# A two-helix minibinder against an IraD/Gp25-like protein

An exposed leucine projected from a helix of the target, an IraD/Gp25-like domain-containing protein from Alphaproteobacteria, and both helices of a 66-residue minibinder closed around it. All structures and changes in binding described here were computed, not measured.

Target sequence: MASSTGVNGQTGAPLNDWPHTQQSIRKILKTPKGSRVMRRTFGSNVPDFIDSKMTRRNVLALYSAAATAILEWEPRFRMTAGRVTEADAGGVIALDIFGTYYPRGHRGDYSIAESASVRVIYRGR

Starting binder: NPHLQALNKKIMKKVFKKLKKLLKKVKEFLKNPDASDEEVEKFEKKVYEESEEIFEEALEEIAREQ

Folding the sequences together gives this model.
């Protein structure tokens, strides 16, 4: 299987770092806070809300939980918006996270920025 | 450019503080289970508008400092 290594060096951002940032965001948003023995604060409250009815209150709670967790745990991405979509009658829910990717944000360098999005899939059962 | 990098870091630090404050307001609002659907909708709209303003102001400041 081909690697995610980019073919365009002109951007200045390694393409393989974005897949790792996506993986990090997915892990943050799928891991319930308190579920890790070694890092009890890691994760988000999103799993607590994802099985709830998608009322306006619950959507706002999901936004807040996702934005808080990304702000806390992933310095390379800044969430600007989110969207919840029920993908089918089988209880599959997609959370689309929109924002800005900063390849060097973990070093406090925000000079390179790209618009980006991450989709996180939850099964309702 | 180290000078632009330092300026952008300072600007983004302000953004992080403003976002933390906004998210704290959301958490406080959600503690009240008695808010009507209309009240929740109005608050949600303000949250998205404030979030957009925070990023727009930051982008404008970055553009001025080029």
């Amino acid at each position: 299987m081909a690697s995610s290594t980019g073919v365009n060096g002109q951007t200045g951002a390694p393409l393989n770092d974005w897949p790792h940032t996506q993986q990090s965001i997915r892990k943050i948003l799928k891991t319930p806070k308190g579920s890790r023995v070694m890092r009890r604060t890691f994760g988000s409250n999103v799993p607590d809300f994802i099985d709830s009815k998608m009322t306006r209150r619950n959507v706002l709670a999901l936004y807040s939980a996702a934005a808080t967790a990304i702000l806390e745990w992933e310095p390379r991405f800044r969430m600007t918006a989110g969207r919840v979509t029920e993908a089918d009658a089988g209880g599959v829910i997609a959370l689309d996270i929109f924002g800005t990717y900063y390849p060097r944000g973990h070093r406090g360098d925000y000079s390179i920025a790209e618009s980006a999005s991450v989709r996180v899939i939850y099964r309702g059962r | 450019n180290p000078h632009l990098q330092a300026l952008n870091k300072k600007i983004m630090k302000k953004v992080f503080k403003k976002l933390k404050k906004l998210l704290k307001k959301v958490k406080e609002f959600l503690k009240n289970p008695d808010a009507s659907d209309e009240e929740v909708e109005k608050f949600e709209k303000k949250v998205y508008e404030e979030s957009e303003e925070i990023f727009e102001e930051a982008l404008e400041e970055i553009a001025r400092e080029q």

Each trial altered the working design, the best binder up to that point, and was compared with it.

## The two ends of helix 1

Trial 1, L to Y at position 30 with N to Q at position 32, ranked worse. Binder L30 had rested on that exposed leucine, target L60, and its neighbour A61, while the backbones of both replaced residues hydrogen-bonded to target R57. The variant could not be placed reliably, leaving the cause unresolved.

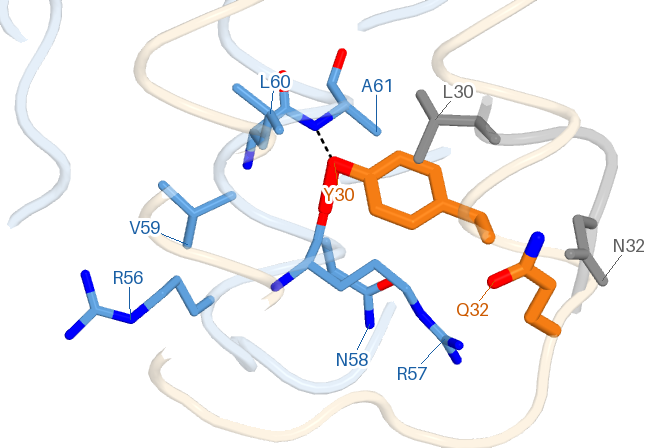
L to Y at position 30 and N to Q at position 32 near target R57, L60 and A61, with old side chains gray, new ones orange and target residues blue. Here and below, any dashes link polar atoms that lie close in one sampled model; the text counts only contacts that most of the models share.

In trial 2, N to L at position 8 left the ranking essentially unchanged. Early in helix 1, the asparagine had grazed target Y110 and S111. Leucine sat more closely against S111, without evident benefit, and was not kept.

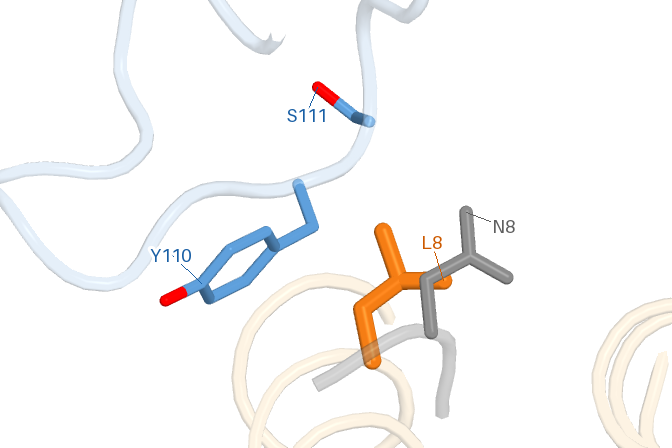
N to L at position 8 beside target Y110 and S111.

Trial 3 paired L to R at position 30 with P to N at position 33, and the modelled interaction weakened. Binder P33, in the connecting loop, had only brushed target R57. No dependable pose emerged. Both trials that removed binder L30 were consistent with a preference for leucine beside target L60 and A61, although neither isolated it.

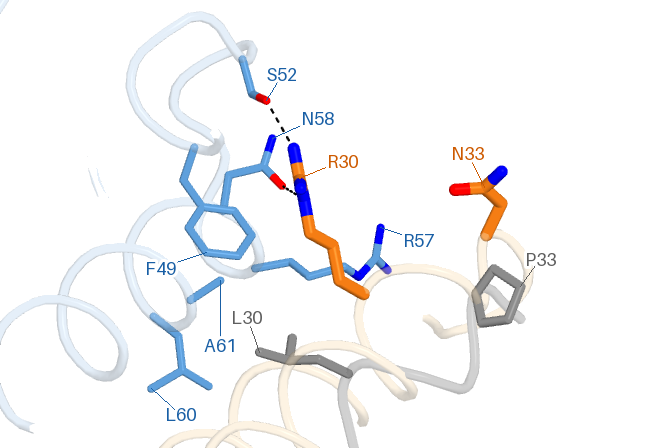
L to R at position 30 and P to N at position 33 near target R57, L60 and A61.

## Along the target's helix

With F to R at position 16 and F to V at position 43, trial 4 ranked better. In helix 1, F16 had lain against target L71 and R78. Arginine kept the L71 contact and added a hydrogen bond to its backbone, as a long side chain with a polar tip can. In helix 2, the smaller valine still reached target L60, while elsewhere binder V26 lost target S64. Both replacements were carried forward, their separate contributions unknown.

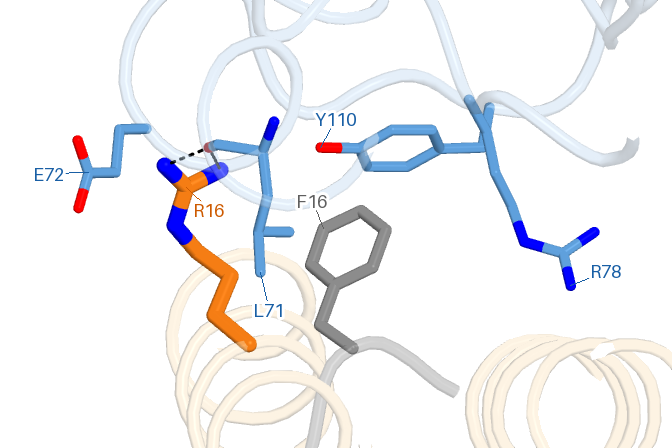
F to R at position 16 with target L71, E72 and R78.

Trial 5 introduced V to S at position 26 and V to E at position 40, and it ranked worse. From opposite helices, both valines had touched target L60, with V40 also meeting target R56. The new pose was uncertain, but polar side chains plausibly made a poorer cover for the leucine.

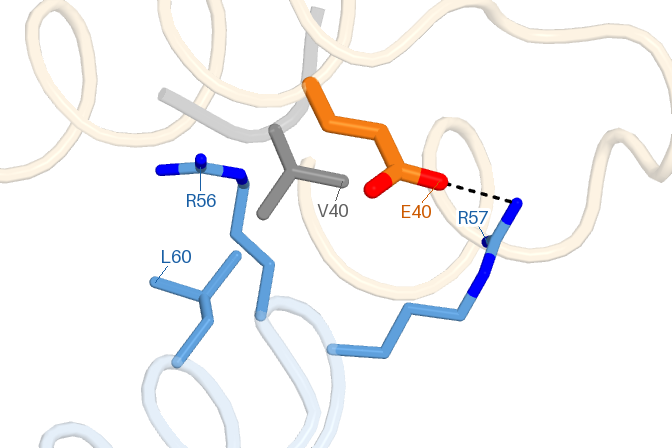
V to E at position 40 near target R56, R57 and L60.

L to I at position 23 and E to F at position 41 gave a weaker modelled interaction in trial 6. Binder L23 had fitted against target S64, A67 and T68, and binder E41 against target R56. Altered branching or the loss of an acid near arginine could have been responsible, but there was no trustworthy pose to distinguish them.

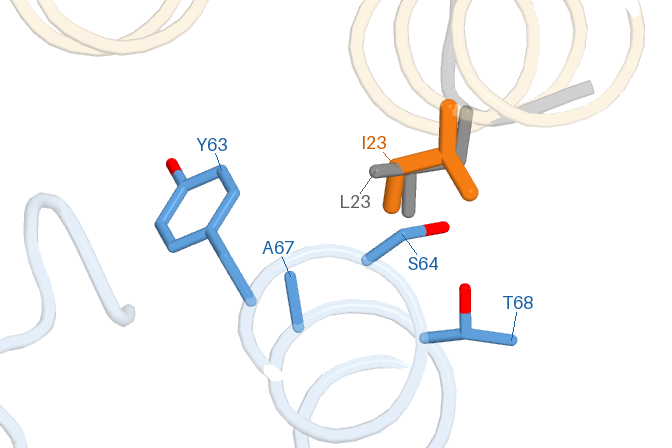
L to I at position 23 near target S64, A67 and T68.

Trial 7, R to Y at position 16, ranked about the same. Tyrosine stayed against target L71 without the backbone hydrogen bond, and binder N8 gained contact with target Y110. That bond therefore seemed dispensable, though the working design retained arginine.

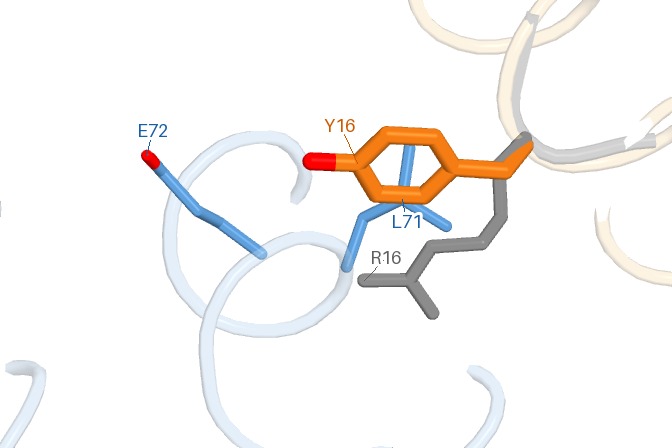
R to Y at position 16 beside target L71 and E72.

## The target's loop and the face of helix 2

Trial 8 combined N to L at position 8 with L to K at position 59, and the modelled interaction became far stronger. Position 8 exchanged a hydrogen bond to the backbone of target G108 for packing against target R107. Late in helix 2, lysine lay against target Y110, which leucine had scarcely reached. Binder M12 moved from target Y110 to E72, and binder R16 traded its packing on target L71 for a salt bridge with E72. Binder L23 lost target A67. Because leucine at position 8 had been neutral in an earlier background, the gain may have depended on the lysine or on the combination. Both entered the working design.

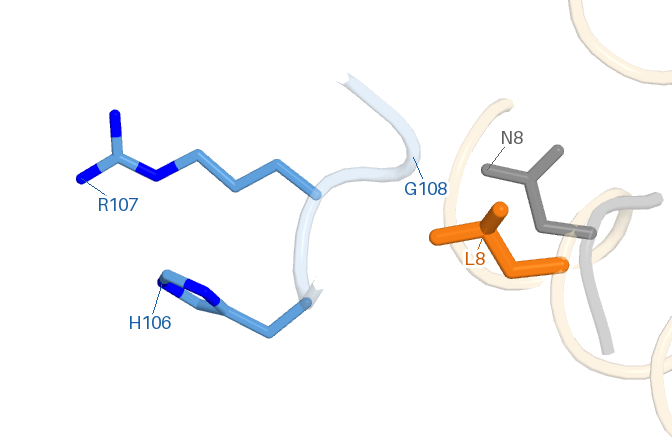
N to L at position 8 near target R107 and G108, with the old binder laid onto the new pose.

In trial 9, D to Y at position 37 with Y to K at position 48 ranked worse. Either residue at position 37 touched target R56. Binder Y48, however, had covered target strand residues M79, T80 and A81 and hydrogen-bonded to the backbone of G82, whereas lysine found no stable partner. The pose shifted, and binder M12 and R16 no longer packed against target E72. Loss of the strand contacts was the likelier cause.

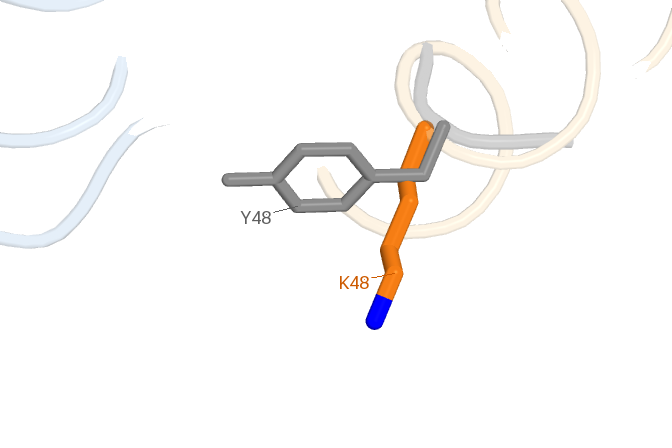
Y to K at position 48, with the old binder laid onto the new pose.

Trial 10, L to P at position 22 and E to Y at position 52, ranked far worse. Binder L22 had made only glancing contact with target T68, while binder E52 formed a salt bridge with target R78. The variant had no reliable pose. Proline may have disrupted helix 1, compounding the loss of the charge pair.

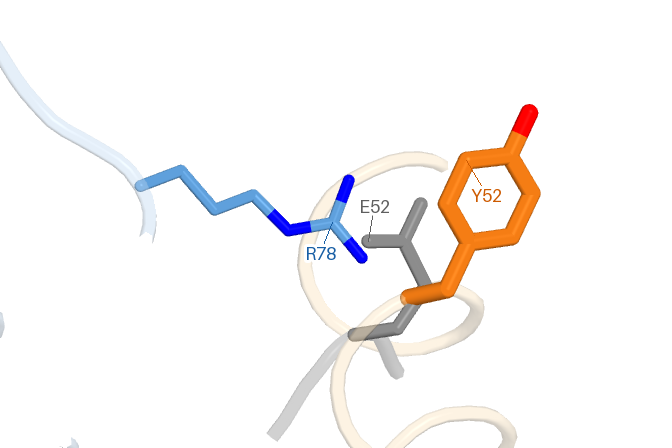
E to Y at position 52 beside target R78.

After V to I at position 43 and E to D at position 44 in trial 11, the modelled interaction was much weaker. Both positions still touched target L60, but aspartate lacked glutamate's salt bridge to target R56 and its contact with Y63. Binder L30 also lost target L60, and binder Y48 lost target M79 and A81. The shorter acid probably lacked reach, although the bulkier isoleucine may also have disturbed the fit.

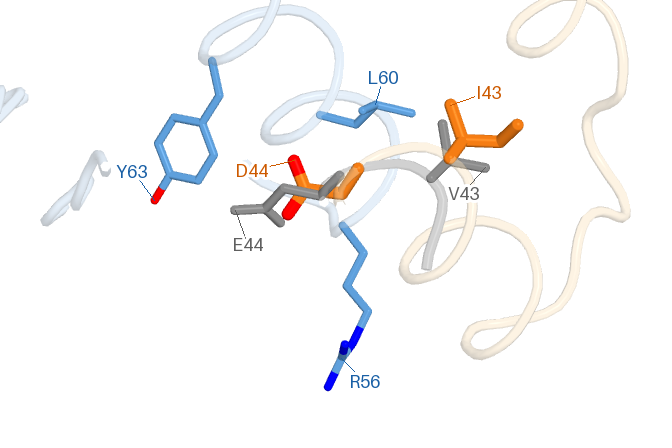
V to I at position 43 and E to D at position 44 with target R56, L60 and Y63.

Trial 12 made the single replacement E to I at position 52 and ranked worse. The salt bridge with target R78 gave way to a faint contact with target T80, suggesting that the acid had been useful in this pose.

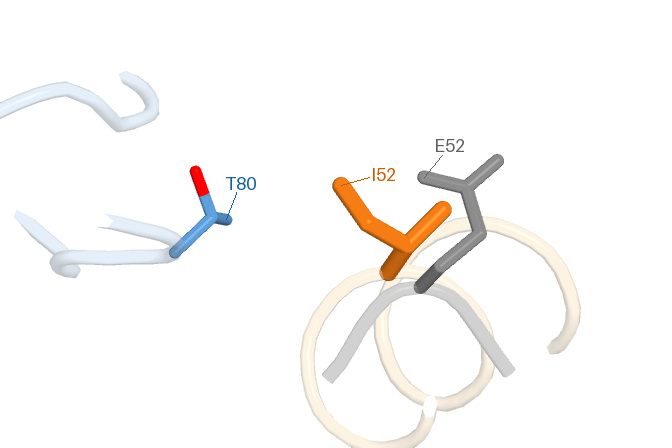
E to I at position 52 near target T80, with the old binder laid onto the new pose.

D to V at position 37 with V to I at position 40 made no appreciable difference in trial 13. Position 37 largely withdrew from target R56, while isoleucine preserved valine's contacts with target R56, R57 and L60. A slightly larger hydrophobic residue apparently fitted there. Neither replacement was kept.

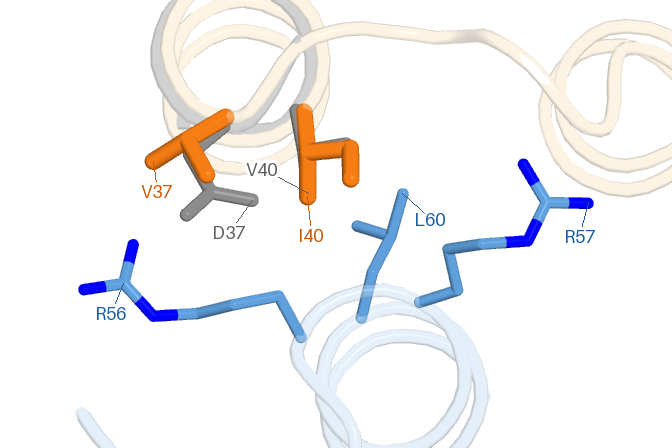
D to V at position 37 and V to I at position 40 near target R56, R57 and L60.

## The centre of the interface and its rim

Trial 14, L to N at position 23, ranked level with the working design and was set aside. Leucine had touched target S64 and T68, whereas asparagine contacted T68 and hydrogen-bonded to it. That bond may have offset the reduced packing, which included the loss of binder L30's contact with target L60.

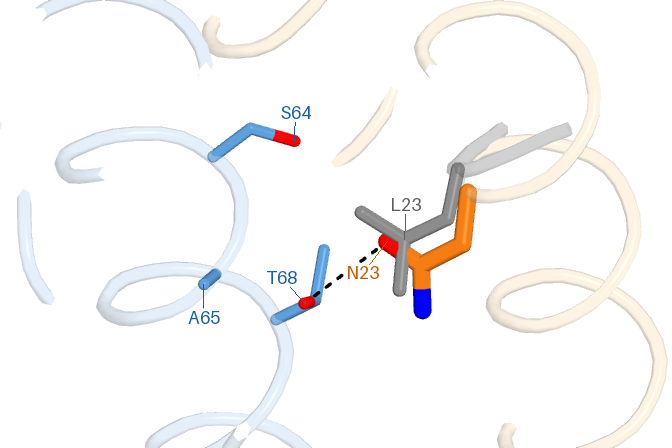
L to N at position 23 beside target S64 and T68.

In trial 15, V to I at position 15 and Y to V at position 48 weakened the modelled interaction. Isoleucine drew closer to target L71, and binder V47 and V48 met target Y63 as binder E44 left it. Position 48 again lost target M79 to A81 and the G82 hydrogen bond, for which the new packing apparently did not compensate.

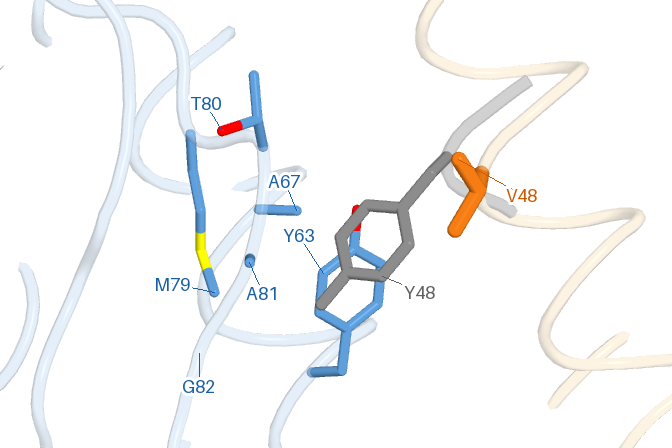
Y to V at position 48 with target Y63 and M79 to G82.

Trial 16, F to Q at position 55, ranked better. Phenylalanine had sat among target L71, R78, Y102 and Y110. Glutamine lay against target R78 and T80 and hydrogen-bonded to T100 and the backbones of R78 and M79, so its amide probably satisfied polar groups that a phenyl ring could not. The pose shifted: binder L8 moved from target R107 to Y110 and S111, binder K9 met target G108, and binder M12 and R16 stopped packing against target E72. The replacement was carried forward.

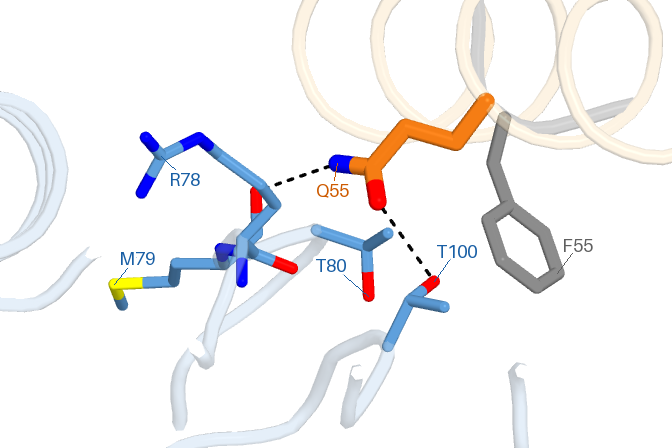
F to Q at position 55 with target R78, M79, T80 and T100, the old binder laid onto the new pose.

Y to Q at position 48 left the modelled interaction about as strong in trial 17. Glutamine reproduced tyrosine's contacts with target Y63 and A81 and its hydrogen bond to the G82 backbone. Tyrosine was retained, but reach and hydrogen bonding appeared to matter more than the ring.

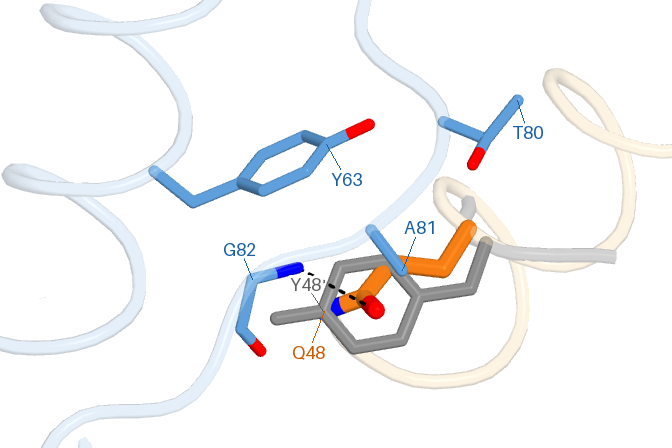
Y to Q at position 48 near target Y63, A81 and G82.

Trial 18, Q to F at position 5, ranked much the same and was not adopted. Both side chains leaned on target D109, suggesting little chemical preference at the start of helix 1.

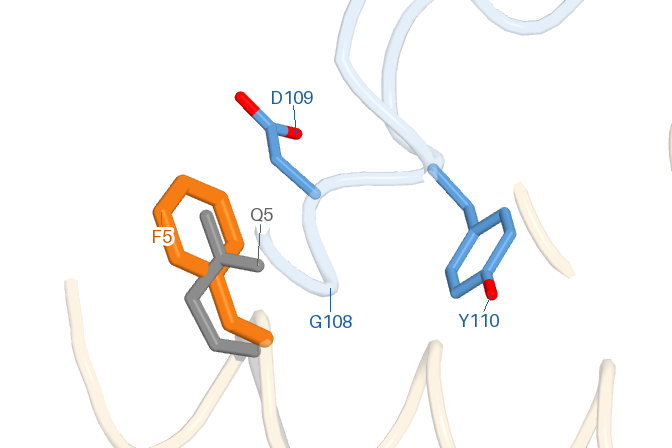
Q to F at position 5 beside target G108, D109 and Y110.

## The whole interface

The best design came from trial 16 and ranked far better than the start, with a confidently predicted interface. It carried N to L at position 8, F to R at position 16, F to V at position 43, F to Q at position 55 and L to K at position 59.

Final binder: NPHLQALLKKIMKKVRKKLKKLLKKVKEFLKNPDASDEEVEKVEKKVYEESEEIQEEAKEEIAREQ

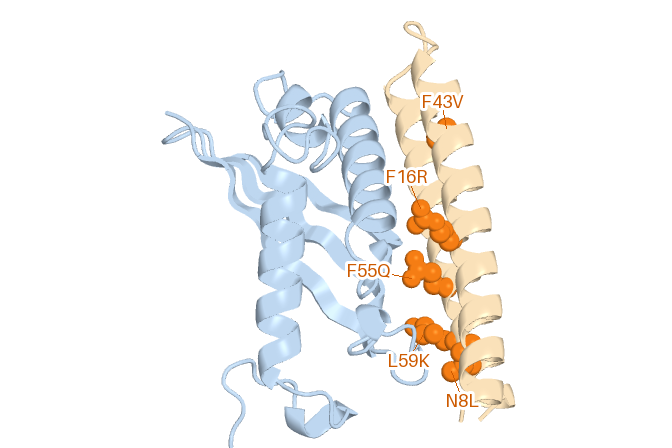
The final complex, with the target pale blue, the binder pale orange and side chains differing from the start as orange spheres.

The predictions favored hydrophobic cover for target L60, supplied by binder V26, F29, L30, V40 and V43. Along the target's strand, they favored uncharged side chains able to hydrogen-bond to the backbone: glutamine at binder position 55, and tyrosine or glutamine at 48. Glutamate was preferred at binder position 52 and probably 44, near target R78 and R56 respectively, although neither salt bridge persisted in the final pose. Arginine or tyrosine at position 16 suited target L71, and binder L8 and K59 were favored as a pair near the target's loop. The replacements to avoid, mostly inferred from paired trials, were polar substitutes for the hydrophobic residues around target L60, lysine or valine at binder position 48, a shortened acid at 44, loss of the acid at 52, and proline within helix 1.